# Mutating a minibinder against a MogA/MoaB family protein

The target was a MogA/MoaB family molybdenum cofactor biosynthesis protein from Cryobacterium.

Target sequence: MTTNTPTDATPRVAQIIVASTRAAAGIYPDRTGPVIDAWLVDRGWTVDALHVVPDGDRVGQALGAAIAARCDLVITTGGTGVSPHDETPEQTLPHLDRLIPGLAEELRRRGAASTPLALLSRGYVGVARGRTVVVNLPGSTGGVRDGLAVLDDVLPHLIDQLHGRDH

Starting binder sequence: MDFFDFAETEEFEEAYRVKKELKKKPGRKYEELLEEFVEDLREYRKRGDKNILYYLFKFYYSYFRKNFGEEKARELERRYLEILNQ

In silico complex, binder last:
């Protein structure tokens, strides 16, 4: 069928989902979404959308839409703790065909150097529909900083491998 | 300056506000937006806000690439570099 690989001029596309009931209600400003947005743009990503949604089903719905749009990356922030309202892991897991548990553990390990409370994060990293990398980050600005540093090391290679360009 | 240090500054907040305003008016023509970029860049340059110039460019570049294609984004970049060298 294919004798030539088309030139891929399309930039890598990401979406951001901020899981915060209080931010979605307008009670306080989202402080992590803009940081993730600028971080991605600085590295050449196109950020298609930044959604601020309440914890729970709205996170799962936003994830489903981003995956259906075939984004290359979705980063969530918030909703990864142990409180009953922290549902981002449960809303994420059904979408993932493959888990990348070493990355999820590394995110927790790097956060734990800053605070032992990072060990309470229940976030996942995985792949949806063979295309979309999904990363759950914590909701604090410190947790986002530590998580993005981890991603900086591996994300381009992971995306290339998934797209079949890293043989 | 480290990105995360910059992300805590008022300059970052202002750059991000410009990005948000750029997205509020979809359907604007390439030429109109390019002239707005040039005016913004010159204004911030006069103020001496070096870090905001870079992020202003990156946000506009990302928007142009998405909405007008790679060629127009590269034209934006050429204008950015010309202004920086004046």
């Amino acid at each position: 069928m294919t004798t030539n690989t088309p030139t891929d001029a399309t930039p890598r596309v990401a979406q951001i989902i901020v899981a915060s009931t209080r931010a979605a209600a307008g009670i306080y400003p989202d402080r992590t979404g803009p940081v993730i947005d600028a971080w991605l743009v600085d590295r050449g990503w196109t950020v298609d959308a930044l959604h601020v949604v309440p914890d729970g089903d709205r996170v799962g719905q936003a994830l489903g839409a981003a995956i259906a749009a075939r984004c290359d990356l979705v980063i969530t922030t918030g909703g990864t703790g142990v409180s009953p309202h922290d549902e981002t892991p449960e809303q994420t897991l059904p979408h993932l065909d493959r888990l990348i548990p070493g990355l999820a553990e590394e995110l927790r390990r790097r956060g734990a150097a800053s605070t032992p409370l990072a060990l309470l994060s229940r976030g996942y990293v995985g792949v949806a529909r063979g295309r979309t990398v999904v990363v759950n980050l914590p909701g604090s600005t410190g947790g986002v900083r530590d998580g993005l540093a981890v991603l900086d090391d591996v994300l381009p290679h992971l995306i290339d491998q998934l797209h079949g360009r890293d043989h | 300056m480290d990105f995360f240090d910059f992300a805590e500054t008022e300059e970052f907040e202002e750059a991000y506000r410009v990005k948000k305003e750029l997205k509020k008016k979809p359907g604007r023509k390439y030429e109109e937006l390019l002239e707005e970029f040039v005016e913004d860049l010159r204004e911030y340059r006069k103020r001496g806000d070096k870090n905001i110039l870079y992020y202003l460019f990156k946000f506009y570049y990302s928007y142009f690439r998405k909405n007008f294609g790679e060629e127009k984004a590269r034209e934006l970049e050429r204008r950015y570099l010309e202004i920086l060298n004046q």

All structures and outcomes here were computed, and none was confirmed by experiment.

Design 1. When valine 18 to isoleucine was introduced into the binder, predicted binding stayed about the same. Neither side chain made a lasting contact with the target from this position in helix 2, and the extra carbon seemed to matter little. The starting sequence remained the best design so far.

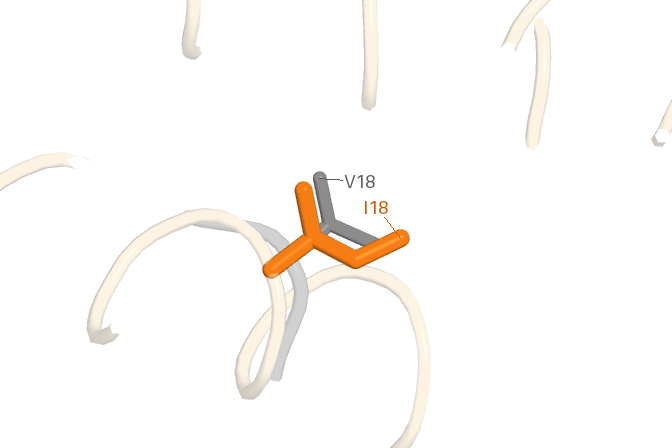
Valine 18 to isoleucine, with the old side chain gray and the new one orange; target residues, blue in these close-ups, are too distant to be drawn here. In every panel, a dashed line is a polar contact in that particular model; a bond that most other predictions lack is treated as absent in the text.

Design 2. The tyrosine 60 to glutamine variant had a predicted affinity similar to that of the best design so far. Neither residue engaged the target from helix 4. Elsewhere, the binder's Ala7 and Phe12 settled against target Val35, and its Ser62 against target Val41, but these additions brought no clear benefit. The mutation was set aside.

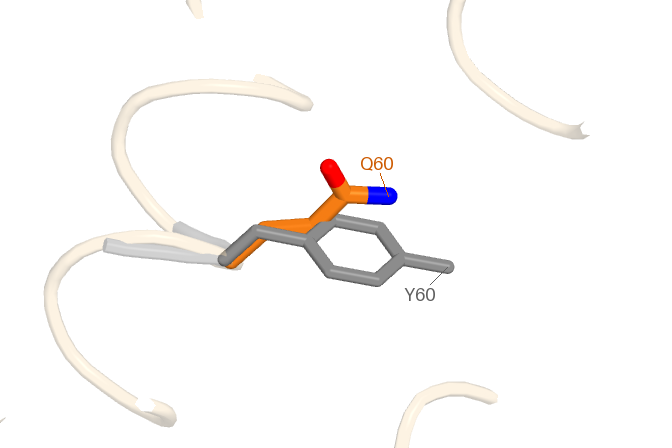
Tyrosine 60 to glutamine, with no target residue near enough to draw.

Design 3. With phenylalanine 3 to tyrosine in place, the binder was predicted to engage the target far less well than the best design so far. Phe3, in helix 1, had rested on a nonpolar helical surface formed by the target's Val35, Ala38 and Trp39. The variant could not be placed reliably, so its contacts were unknown. Tyrosine adds only a hydroxyl, which suggested that the site had little tolerance for extra length or polarity. Phe3 stayed.

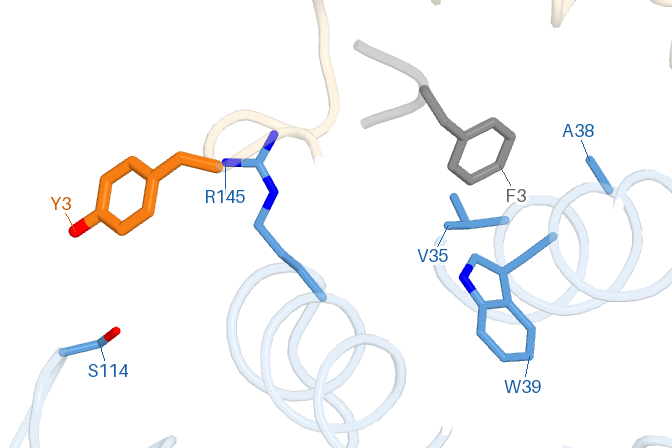
Phenylalanine 3 to tyrosine, laid onto the earlier design's pose, with target Val35, Ala38, Trp39, Ser114 and Arg145.

Design 4. Mutating phenylalanine 3 to histidine greatly weakened predicted binding. Again there was no trustworthy pose to compare with the fit of Phe3 against target Val35, Ala38 and Trp39. Histidine keeps a flat aromatic ring, but a smaller one with polar nitrogens, so aromatic character alone was apparently insufficient. The mutation was dropped.

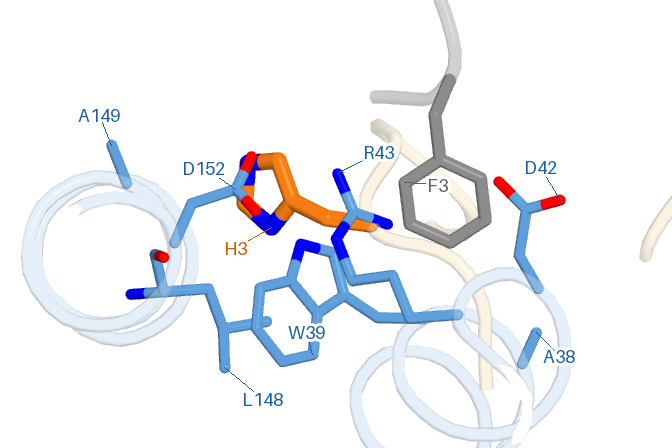
Phenylalanine 3 to histidine, laid onto the earlier design's pose, with target residues including Ala38, Trp39, Asp42 and Leu148.

Design 5. For the phenylalanine 3 to methionine variant, computed affinity was far lower than for the best design so far, and the binding mode was once more uncertain. Methionine is hydrophobic, but its flexible chain lacks a broad face. Taken with the two previous designs, this implied that the patch around target Trp39 needed both the shape and the nonpolar character of a phenyl ring. Phe3 was retained.

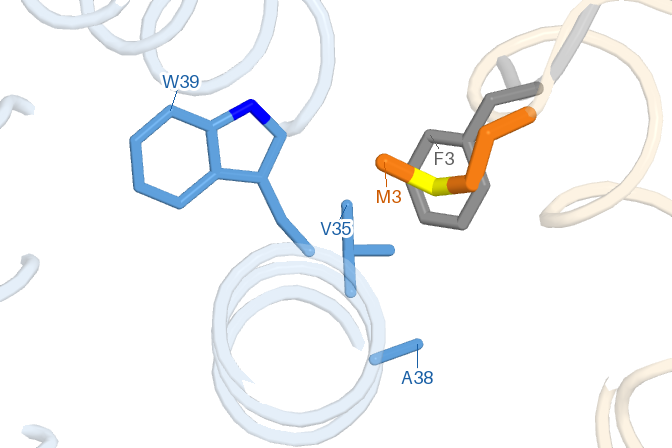
Phenylalanine 3 to methionine, with target Val35, Ala38 and Trp39.

Design 6. With phenylalanine 4 to methionine in place, modelled binding was much poorer than for the best design so far. Phe4, also in helix 1, had touched the target's Val35, Trp39, Arg145 and Leu148, spanning two helical segments. Met4 kept Val35 and Arg145 but lost Trp39 and Leu148, and a new contact between binder Ala7 and target Val35 did not compensate. The slimmer side chain probably left this hydrophobic site underfilled. Phe4 stayed.

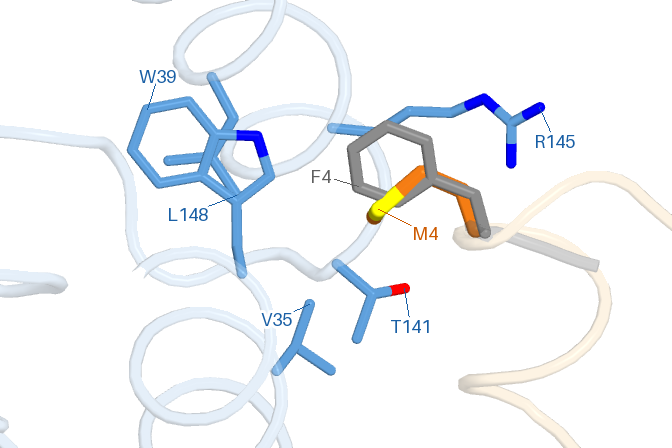
Phenylalanine 4 to methionine, with target Val35, Trp39, Thr141, Arg145 and Leu148.

Design 7. When phenylalanine 4 to glutamine, lysine 19 to isoleucine and arginine 65 to tyrosine were introduced together, predicted binding weakened sharply. No dependable pose emerged. The mutations replaced the ring beside target Trp39 and Leu148 with a polar amide, removed the charge that paired Lys19 with target Asp37, and took away the guanidinium that hydrogen-bonded to the backbone of target Gly44. Design 6 made position 4 a likely contributor, but the effects could not be separated. None was kept.

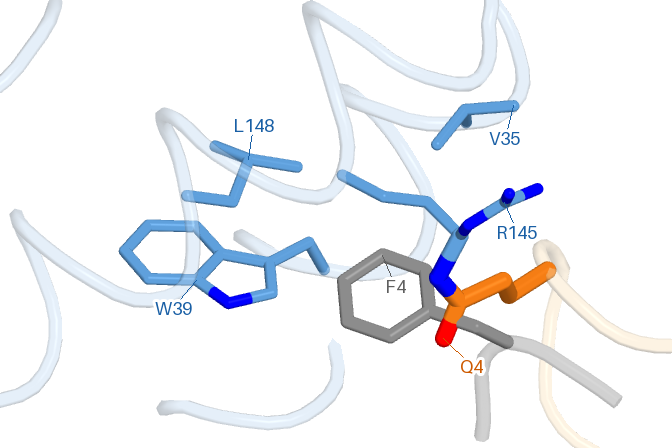
Phenylalanine 4 to glutamine, with target Val35, Trp39, Arg145 and Leu148.

Design 8. The alanine 15 to leucine variant had a higher predicted affinity than the best design so far. Neither residue made a steady contact with the target, and the only gain was binder Ala7 meeting target Val35, which had also happened in designs that did not improve. The contacts therefore did not explain the result. Leucine may have filled space within the binder and steadied helix 2, which carried the interface residues Phe12, Tyr16 and Lys19. This became the best design so far.

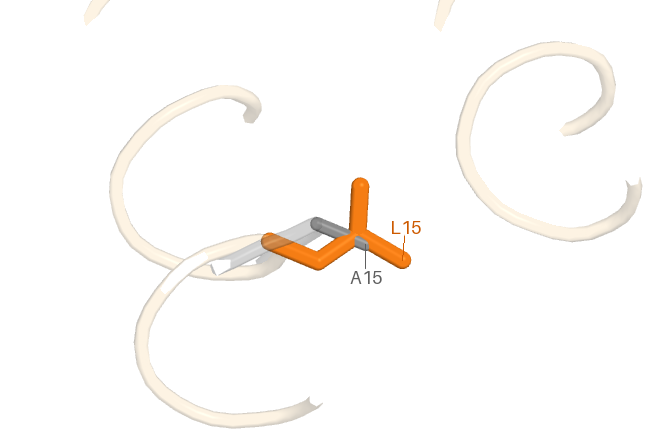
Alanine 15 to leucine, with no target residue near enough to draw.

Design 9. With glutamate 13 to glutamine added, the target was predicted to be engaged less well than by the best design so far. In the Leu15 design, Glu13 of helix 2 had formed a salt bridge with Arg31 in a target loop. Gln13 only grazed that arginine, and added packing between binder Lys19 and target Asp37 did not offset the loss. Since the two side chains are nearly the same size, the negative charge was probably what counted. Glu13 was retained.

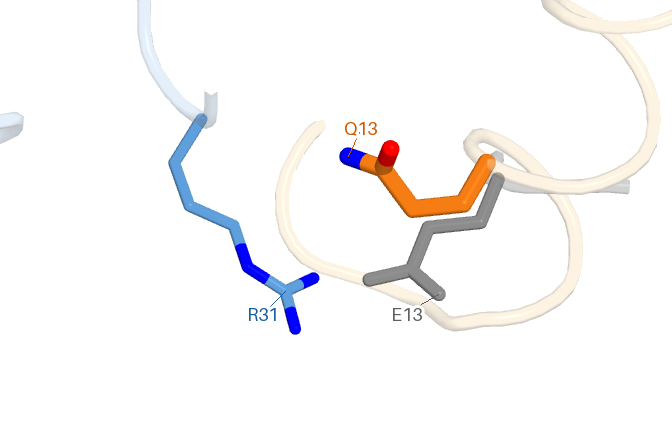
Glutamate 13 to glutamine, with target Arg31.

Design 10. Introducing valine 18 to isoleucine, aspartate 40 to glutamate and tyrosine 60 to glutamine together greatly improved predicted binding. None of these positions held a contact with the target before or after, although the binder's Phe59 now also lay against target Asp37. The mutations at 18 and 60 had each been roughly neutral in the starting sequence, but that did not single out Glu40, in helix 3, because they had never been tested together or alongside Leu15. A subtle adjustment of the binder's helices was plausible, though the contacts did not establish a cause. All three were carried forward with Leu15 as the best design so far.

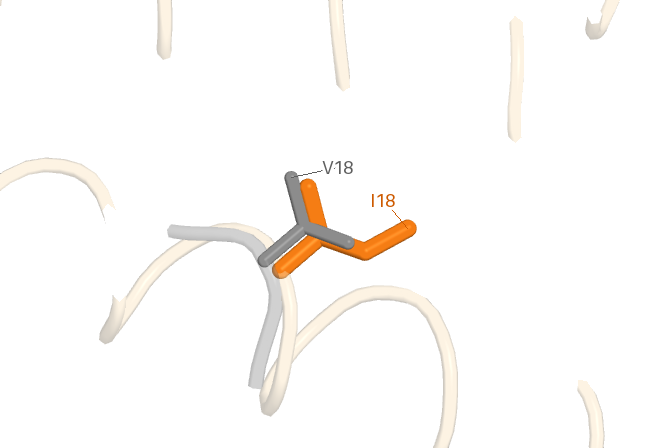
Valine 18 to isoleucine, with no target residue near enough to draw.

Design 11. The variant combining phenylalanine 3 to valine, tyrosine 16 to asparagine and phenylalanine 59 to valine had a far lower computed affinity than the best design so far. Its position on the target was unresolved. Besides shrinking Phe3, it replaced Tyr16, which had lain against target Pro34 and Asp37 and hydrogen-bonded to the latter, and Phe59, which had covered target Asp37, Ala38 and Val41. Losing so much aromatic surface along one target helix probably undermined the interface, though no single mutation could be blamed. All were discarded.

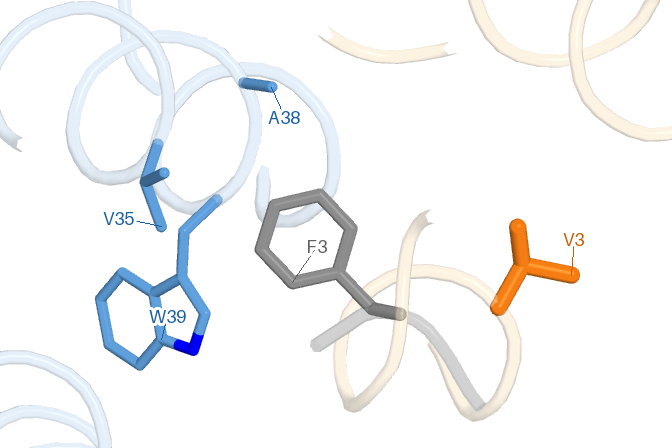
Phenylalanine 3 to valine, laid onto the earlier design's pose, with target Val35, Ala38 and Trp39.

Design 12. With phenylalanine 57 to valine in place, predicted binding fell far below that of the best design so far. Neither residue made a stable contact with the target. Binder Phe59 lost its contact with target Asp37, while binder Glu8 gained a salt bridge to target Arg145 and binder Lys66 a hydrogen bond to the backbone of target Asp48. These shifts did not readily account for so large a drop. Phe57 may have supported helix 4 from within the binder, a job for which valine is small and, being beta-branched, poorly suited. Phe57 stayed.

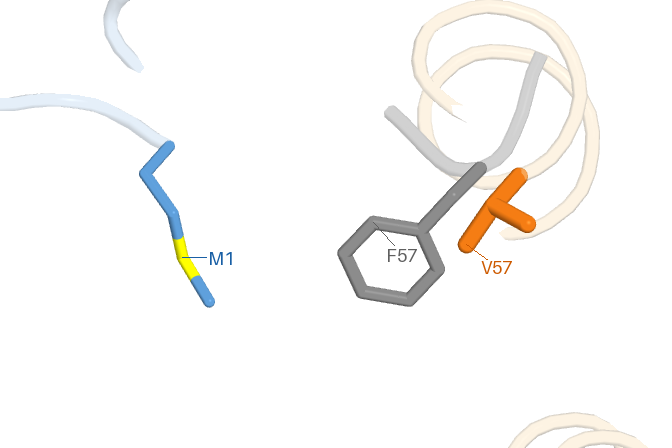
Phenylalanine 57 to valine, with target Met1.

Design 13. When glutamate 8 to glutamine was introduced, predicted binding hardly changed. Both side chains merely brushed target Thr141 from helix 1. Unlike Glu13, this glutamate had no salt bridge to lose in the best design so far, which probably made its charge dispensable. The mutation was not adopted.

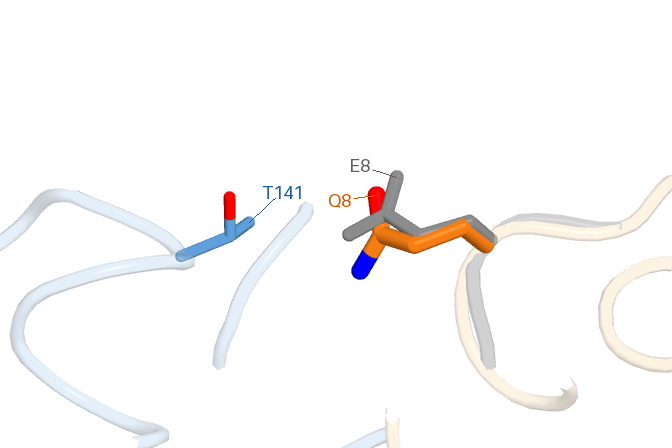
Glutamate 8 to glutamine, with target Thr141.

Design 14. The arginine 65 to glutamine variant had a lower modelled affinity than the best design so far. Arg65 had reached from helix 4 to hydrogen-bond with the backbone of Gly44 in a target loop. Gln65 lost that bond and made only a glancing contact with target Thr46. Glutamine can donate hydrogen bonds too, but it was presumably too short to make this one. Arg65 was retained.

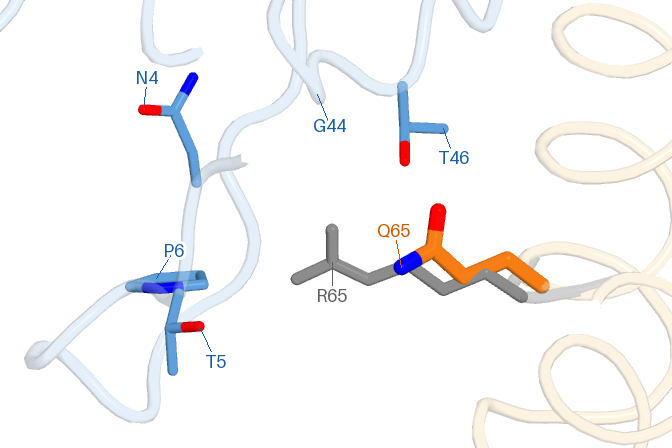
Arginine 65 to glutamine, with target Asn4, Thr5, Pro6, Gly44 and Thr46.

Design 15. With phenylalanine 3 to isoleucine, tyrosine 54 to methionine and tyrosine 80 to tryptophan in place, the target was predicted to be engaged far less well than by the best design so far. Ile3 reached target Ala38 but no longer Val35 or Trp39. Met54 lost both the hydrogen bond and the packing that Tyr54 had made with target Asp42, while position 80, in helix 5, stayed out of contact. Binder Ala7 also left target Val35, and binder Lys66 gained a hydrogen bond to the backbone of target Asp48. The losses at 3 and 54 offered a likely explanation, although their shares were unknown. None of the mutations was kept.

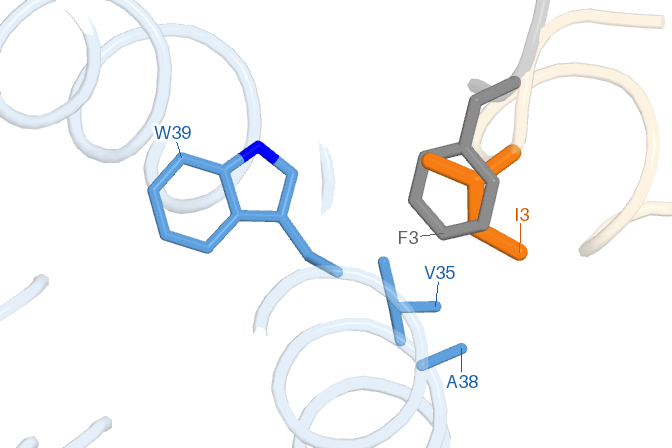
Phenylalanine 3 to isoleucine, with target Val35, Ala38 and Trp39.

The best design overall was design 10, which carried alanine 15 to leucine, valine 18 to isoleucine, aspartate 40 to glutamate and tyrosine 60 to glutamine. Its interface was modelled with confidence, and its predicted binding was far better than that of the starting binder.

Final binder sequence: MDFFDFAETEEFEELYRIKKELKKKPGRKYEELLEEFVEELREYRKRGDKNILYYLFKFQYSYFRKNFGEEKARELERRYLEILNQ

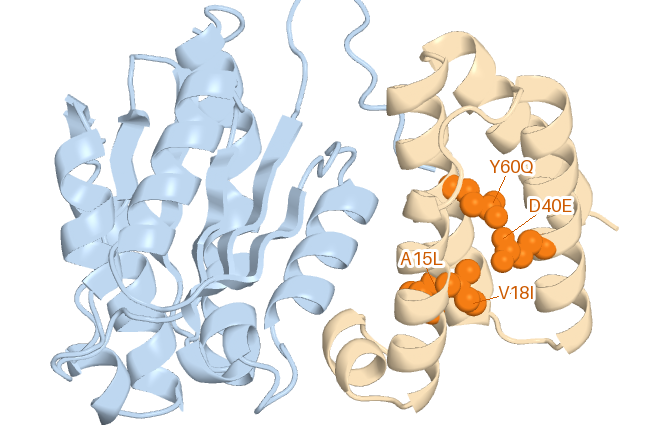
The final complex, with the target pale blue, the binder pale orange and the side chains that differ from the start as orange spheres.

Against this target, the predictions favored phenylalanine at binder positions 3 and 4, covering the nonpolar surface of target Val35, Ala38, Trp39 and Leu148. Binder Phe12, Tyr16 and Phe59 extended that aromatic cover from target Pro34 to Val41, though none was mutated alone. Around it, the predictions favored a negative charge at binder position 13 for target Arg31 and a long hydrogen-bond donor at 65 for the backbone of target Gly44. The final model also paired target Asp37 with binder Tyr16 and Lys19, and target Asp42 with binder Tyr54, Tyr55 and Lys58, suggesting that tyrosines and lysines suited these acidic residues.

The predictions argued against smaller, more flexible or more polar replacements for Phe3 and Phe4, against neutralizing Glu13 or shortening Arg65, and against shrinking Phe57, even though it made no steady contact with the target. They favored leaving the contact residues intact and adjusting positions outside the interface, where all the retained mutations lay.